A phenylalanine, set between a proline and a leucine in a hydrophobic loop, is the landmark of this site on a DUF4911 domain-containing protein from a Deltaproteobacteria bacterium. Many residues on the surrounding strands and loops are acidic.

The target sequence is: MTNPATTASEASPPRLFVLDDDKPHDVFDVLGAIDGNGAIVRVRSPFLFEIGEELSIRIEQDGVSSDAIARVRAHIGPNDSRITELEISERTEPRAIEG

The starting design, a helical minibinder of 94 residues, is: SKKEVDAMLEYAIAKVKRLQKQLKDLEKIVKASKNKNKAKHLRKIKRMQRRANKIAILLKEAKKNDDAKEDDLDLTLKLLNFIESVIKEIAADQ

In silico complex, binder last:
Amino acid sequence: MTNPATTASEASPPRLFVLDDDKPHDVFDVLGAIDGNGAIVRVRSPFLFEIGEELSIRIEQDGVSSDAIARVRAHIGPNDSRITELEISERTEPRAIEG
Amino acid sequence: SKKEVDAMLEYAIAKVKRLQKQLKDLEKIVKASKNKNKAKHLRKIKRMQRRANKIAILLKEAKKNDDAKEDDLDLTLKLLNFIESVIKEIAADQ
């Protein structure tokens, strides 16, 4: 039986940026791979974004990039363990990061 | 180390206070301007003020409770850098 830890070198964690006038800002700590359908992502955030707020974002994973709308769906956990759920929509076609 | 985390915390507290003042000053400038982007800029300033105010509260509580963590401060500094970038861009468009 393989040790689950042996898969740690398989993929880079996704990166998620907030876009402001098309400028990317690295302000999230993404807590895992964005799920296969890409609908929900969990990030660490000190609850700075309001529930229902929509953010323009860029998602980078596995050498490709796409843009999307992230809606703040929920804040989970007490103040010392702050997780925000983002609902992803309107995701553009992935493109190679170094076009 | 706790000494490094405490220094990061004090730096972040000082920075958010500076950004709050800059946002207040920038709001006055934009309100008085005839810039075609006035409404857009005021909405961004208000959003950044809300974010800065929440950060200031969180940092004050972390200091009071002596429970700041390096990972949280790193993320907070990234958010403060984002706010600072927005301030600079709005100011440059005046």
């Amino acid at each position: 039986m393989t040790n689950p830890a042996t898969t740690a070198s398989e993929a880079s964690p996704p990166r998620l940026f907030v876009l402001d006038d098309d400028k990317p800002h690295d302000v999230f700590d993404v807590l895992g791979a964005i799920d296969g359908n890409g609908a929900i992502v969990r990030v660490r955030s000190p609850f700075l974004f309001e529930i229902g707020e929509e953010l323009s974002i860029r998602i980078e994973q596995d050498g490709v990039s796409s843009d999307a709308i992230a809606r703040v769906r929920a804040h989970i956990g007490p103040n010392d363990s702050r997780i925000t759920e983002l609902e992803i929509s309107e995701r553009t076609e992935p493109r190679a990061i170094e076009g | 180390s706790k000494k490094e985390v405490d220094a990061m915390l004090e730096y972040a507290i000082a920075k958010v206070k500076r950004l709050q003042k800059q946002l207040k000053d920038l709001e006055k400038i934009v309100k008085a301007s005839k810039n075609k982007n006035k409404a857009k800029h005021l909405r961004k300033i208000k959003r950044m003020q809300r974010r800065a105010n929440k950060i200031a509260i969180l940092l004050k509580e972390a200091k009071k409770n002596d429970d700041a963590k390096e990972d949280d401060l790193d993320l907070t500094l990234k958010l403060l850098n984002f706010i600072e970038s927005v301030i600079k861009e709005i100011a440059a468009d005046q």

All structures and binding effects described here come from a model, and experiments might show something different. Each trial alters the template, meaning the best design so far. At the outset this is the starting design, which meets the target with helices 2 and 3.

In trial 1, what does R51H/L79D do to the complex?

Prediction: The pair is expected to destabilize it severely, and the template stays. In the template, R51 on helix 2 rests against target F49 and forms a salt bridge with E53, while L79 on helix 3 nestles among target V27, P46 and L48. The variant cannot be placed reliably on the target. Burying a charged aspartate among hydrophobic residues is a likely cause, though the histidine may contribute.

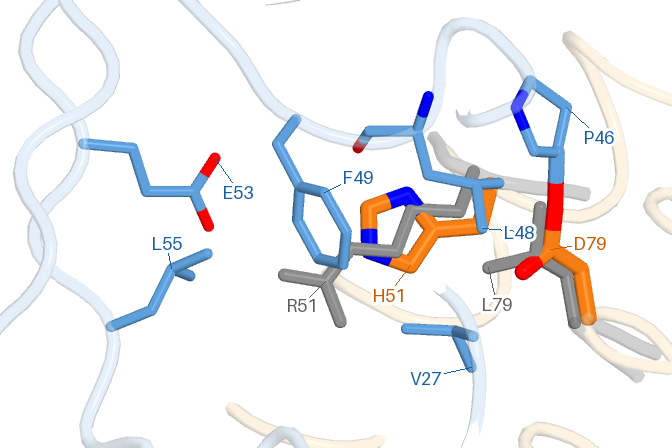
R51H/L79D, with old side chains in gray and new ones in orange, beside target V27, P46, L48, F49 and E53 in blue. Throughout, dashed lines are the polar contacts of just the one model drawn; some don't hold up in repeat predictions, and the text doesn't count them.

How does K78Y/E89K, on helix 3, fare in trial 2?

Prediction: Modelled affinity falls sharply, and the pair is dropped. The template's K78 and E89 form salt bridges with target D26 and K23, respectively. No dependable binding geometry emerges for the variant. Tyrosine lacks the charge that complements D26, and lysine may repel K23, but their effects cannot be separated.

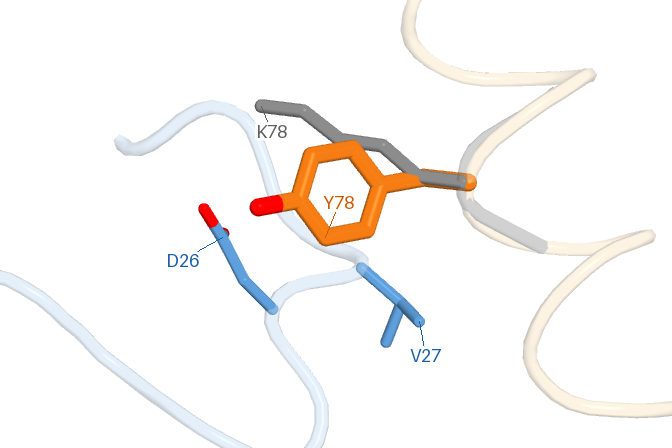
K78Y near target D26 and V27, with the variant overlaid on the template's pose.

What follows from F82L, also on helix 3, in trial 3?

Prediction: The change is predicted to be harmful, so F82 stays. Its ring lies against target V18, D20, H25 and V27, whereas leucine reaches only V18 and H25. Leucine is still hydrophobic, so the cost probably comes from covering less of this patch.

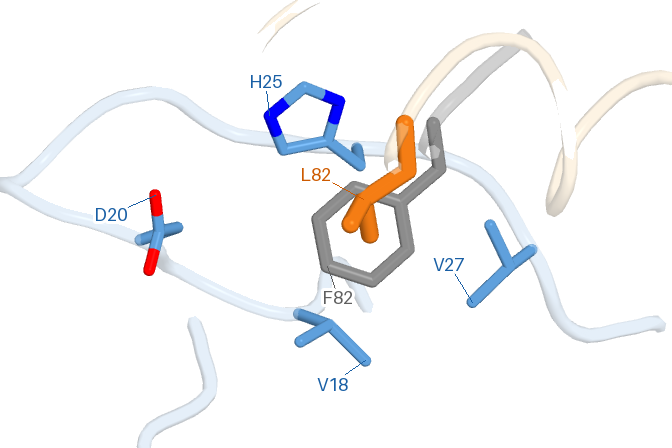
F82L beside target V18, D20, H25 and V27.

Trial 4 exchanges one basic residue for another with K78R. What is the effect?

Prediction: Computed affinity rises, and this variant becomes the template. Lysine pairs with target D26 alone. Arginine keeps that salt bridge, adds another to D29 and donates a hydrogen bond to the backbone of D26. Its broad guanidinium group can engage several partners at once, which appears to suit this acidic stretch.

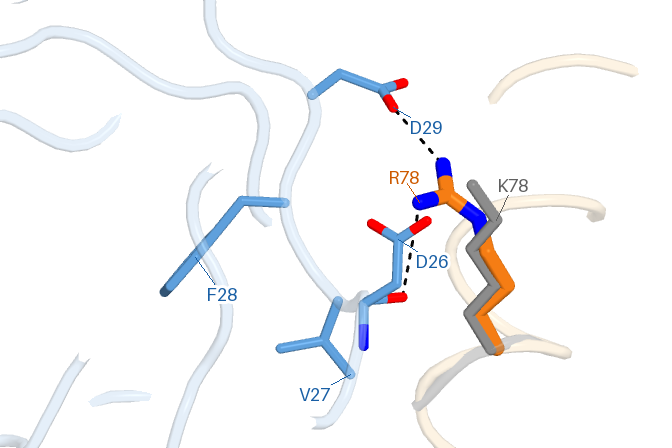
K78R alongside target D26, V27, F28 and D29.

What happens in trial 5, when R51M removes a charge from helix 2?

Prediction: The change is predicted to be harmless but no improvement, and it is not carried forward. Methionine gives up the salt bridge with target E53 and lies against L48 and F49. Hydrophobic contact may be making up for the missing ion pair.

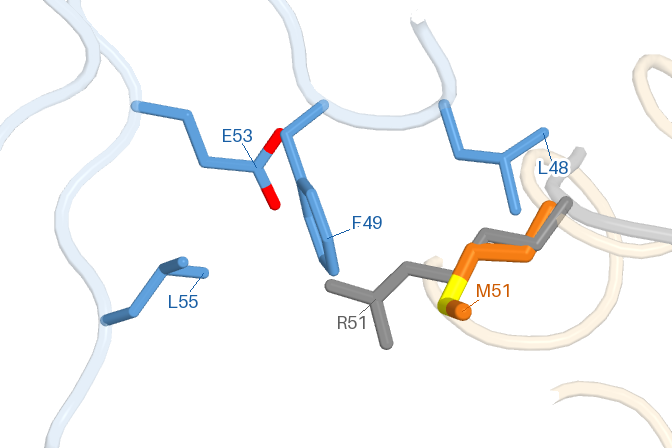
R51M next to target L48, F49 and E53.

How does the complex respond to F82R in trial 6?

Prediction: It is expected to be greatly destabilized, so the template stands. The model finds no convincing way to seat this variant. Arginine is large, but a flexible, charged chain is probably a poor substitute for a ring against target V18 and V27, even with acidic D20 nearby.

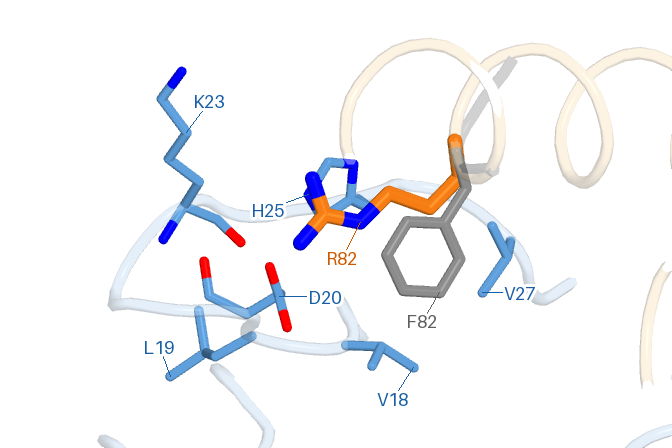
F82R superimposed on the template's pose, near target V18, D20, K23, H25 and V27.

Trial 7 combines F82S/E89H. Which way does it go?

Prediction: The pair is predicted to be highly damaging and is discarded. Of the target residues under the F82 ring, serine retains only H25. Histidine loses the salt bridge with target K23, merely grazing it and D21. Binder K44 also parts from target D20, while binder L58 and D72 gain contact with target F47 and P46. The earlier F82 variants suggest that losing the ring matters, but neither change is isolated here.

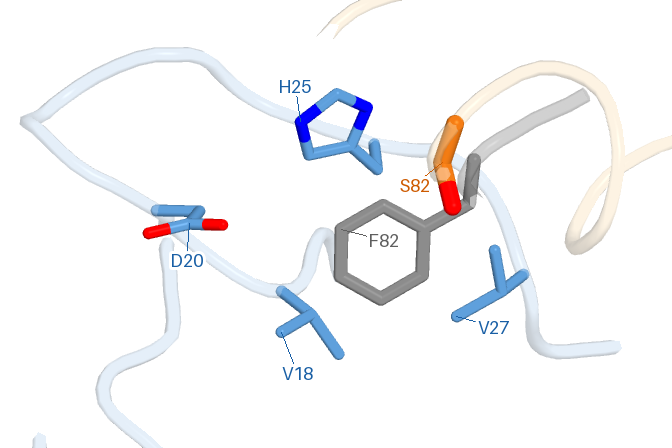
F82S facing target V18, D20, H25 and V27.

What comes of R47K/I55L, two conservative changes on helix 2, in trial 8?

Prediction: Together they are predicted to stabilize the complex, and both enter the template. Binder position 47 only brushes target E53 before and after, and position 55 leans on target L48 either way. These contacts do not explain the gain or show which change supplies it.

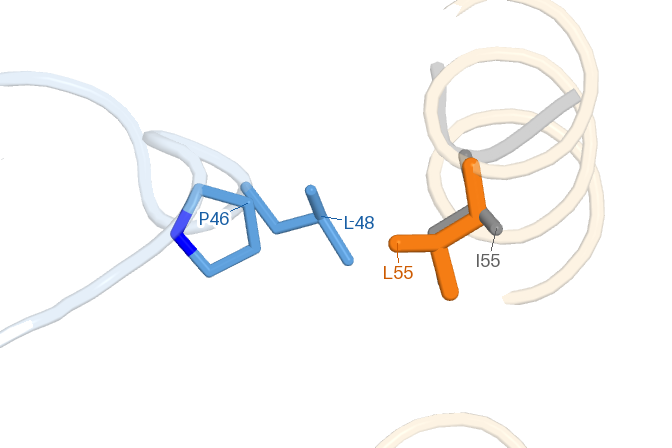
I55L close to target P46 and L48.

Trial 9 touches three helices with A32K/R51Y/L79F. How does it compare with the template?

Prediction: The combination is predicted to be advantageous and becomes the new template. Binder position 32, on helix 1, has no lasting contact with the target in either form. Y51 replaces the salt bridge to target E53 with a hydrogen bond and lies against F47, F49 and E53. F79 keeps leucine's contacts with target V27, P46 and F49 but trades L48 for F47.

Neighbors adjust too. Binder K54 turns to target F47 and hydrogen bonds to the backbone of L48, binder L55 leaves target L48, and binder R50 gains a salt bridge with target E53. The new rings plausibly fit well against the loop's phenylalanines, although no single change can take the credit.

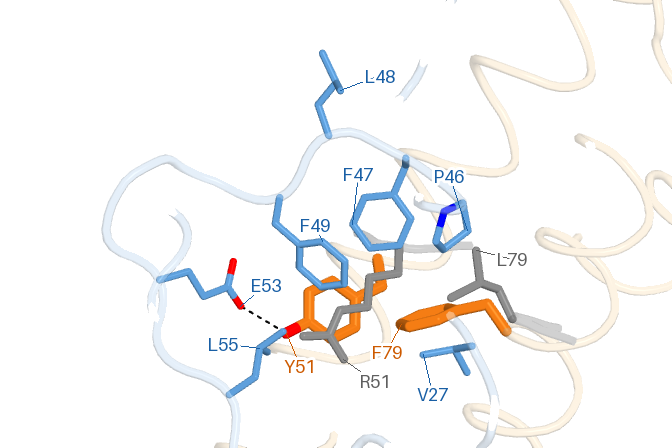
L79F and R51Y around target V27, P46, F47, L48, F49 and E53.

What does D6E, on helix 1, do in trial 10?

Prediction: Modelled affinity holds steady, and the template is unchanged. Neither acid makes a persistent contact with the target, so the extra methylene presumably has nothing to act on.

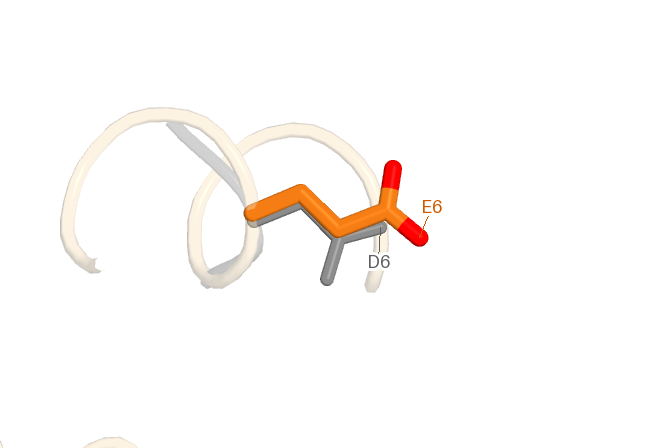
D6E, with no target residue near enough to be drawn.

Trial 11 shortens an acidic side chain with E89D. What results?

Prediction: The change is predicted to be tolerated, without benefit, and E89 stays. Aspartate preserves the salt bridge with target K23 but sits near the like charge of D20. Elsewhere, binder D71 gains a backbone hydrogen bond with target R44. Either acid seems able to serve as the partner for K23.

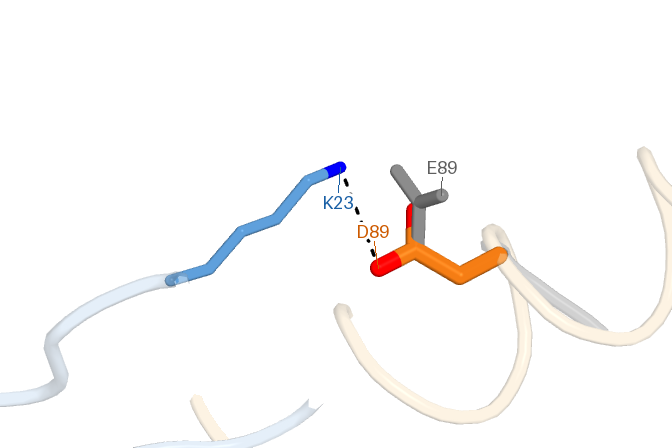
E89D opposite target K23.

In trial 12, what is the effect of D71W on helix 3?

Prediction: It is expected to be neutral and is not kept. Aspartate scarcely reaches target R44, whereas tryptophan rests on both R44 and target R82. Meanwhile, binder D72 loses contact with target R82, and binder F82 with target D20. The gains and losses may cancel.

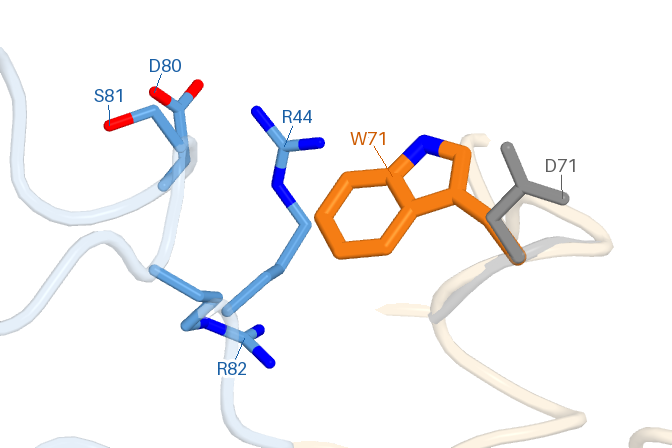
D71W by target R44, D80, S81 and R82.

How does helix 3 perform with R78W/F82V/E89D in trial 13?

Prediction: Computed affinity falls steeply, and the template is retained. Tryptophan touches target V27 but forfeits arginine's polar bonds to D26 and D29. Valine contacts only H25 in the patch that phenylalanine covers. D89 still pairs with target K23, close to D20. Because E89D alone is tolerated, the damage probably arises at binder position 78, position 82 or both.

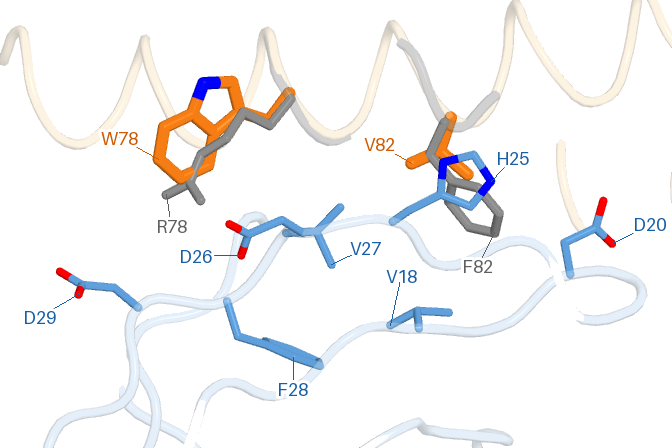
F82V and R78W with target V18, D20, H25, D26, V27 and D29.

What does Y51R/R78V bring in trial 14?

Prediction: The pair is predicted to be very harmful and is set aside. Binder R51 restores the salt bridge with target E53 and still touches F49, but loses F47. V78 meets only target V27, leaving D26 and D29 without their arginine partner. Binder L55 and F79 shift onto target L48, while the links from binder R50 to E53 and from binder K54 to the L48 backbone disappear. Both changes may contribute to the decline.

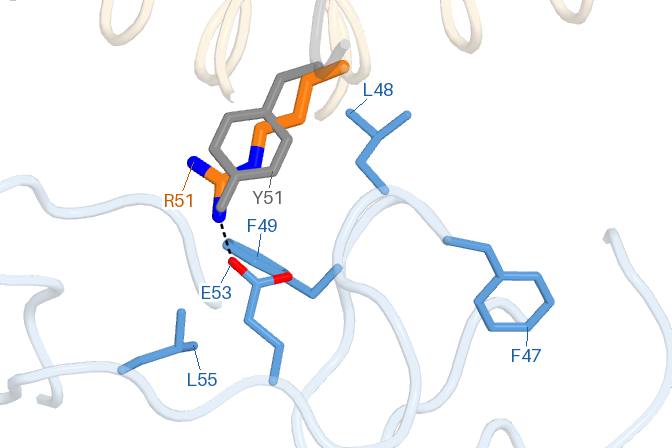
Y51R amid target F47, L48, F49 and E53.

Trial 15 makes the change K40R on helix 2. How does it fare?

Prediction: Expected affinity is about level, so K40 remains. Either residue forms a salt bridge with target D21. Unlike at binder position 78, arginine finds no additional partner here, which may be why it adds nothing.

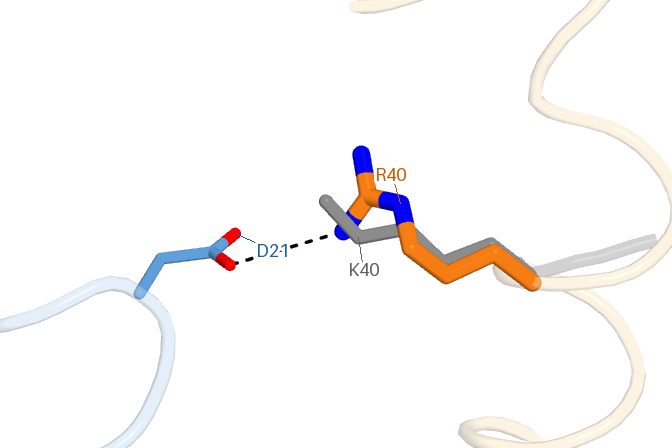
K40R across from target D21.

What happens with R50L, also on helix 2, in trial 16?

Prediction: The change is predicted to be harmless, with no gain, and the template keeps R50. Arginine forms salt bridges with target E50 and E53, whereas leucine has no consistent contact. The lost contacts do not account for the level outcome. Perhaps these ion pairs barely repay the cost of shedding water.

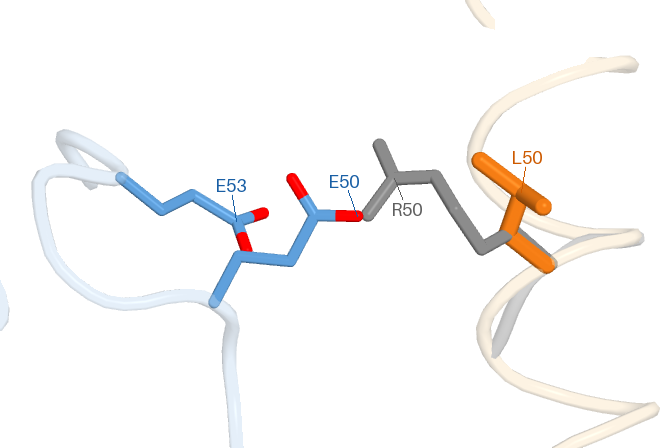
R50L near target E50 and E53.

The best design overall is the template from trial 9, carrying A32K/R47K/R51Y/I55L/K78R/L79F. Its predicted affinity is far above that of the starting design.

Its sequence is: SKKEVDAMLEYAIAKVKRLQKQLKDLEKIVKKSKNKNKAKHLRKIKKMQRYANKLAILLKEAKKNDDAKEDDLDLTLRFLNFIESVIKEIAADQ

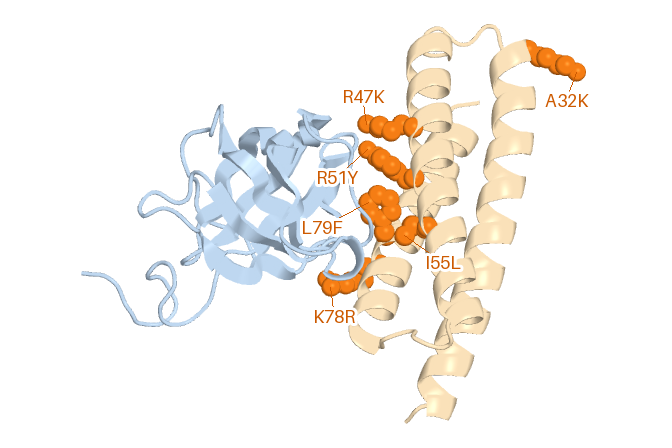
The whole final complex, with the target in pale blue, the binder in pale orange and side chains that differ from the start as orange spheres.

For this target, the predictions favor an aromatic center flanked by complementary charges. On binder helix 3, they prefer phenylalanine at 82 to cover target V18, D20, H25 and V27, and arginine at 78 to engage target D26 and D29. Single changes support both preferences. Against the target loop from P46 to F49, they favor binder Y51, F79 and L55, although each arrives with other changes. Binder L58 and L75 complete the hydrophobic face but are never varied.

At the edge, the favored design sets basic residues at binder positions 40 and 44 against the target's D20 and D21 patch, and an acid at 89 against target K23. Binder positions 6, 50 and 71 accept the substitutions tried. The predictions argue against a smaller or charged side chain at 82. On the less direct evidence of combined changes, they also argue against an acid at 79, an uncharged residue at 78 and loss of the negative charge at 89.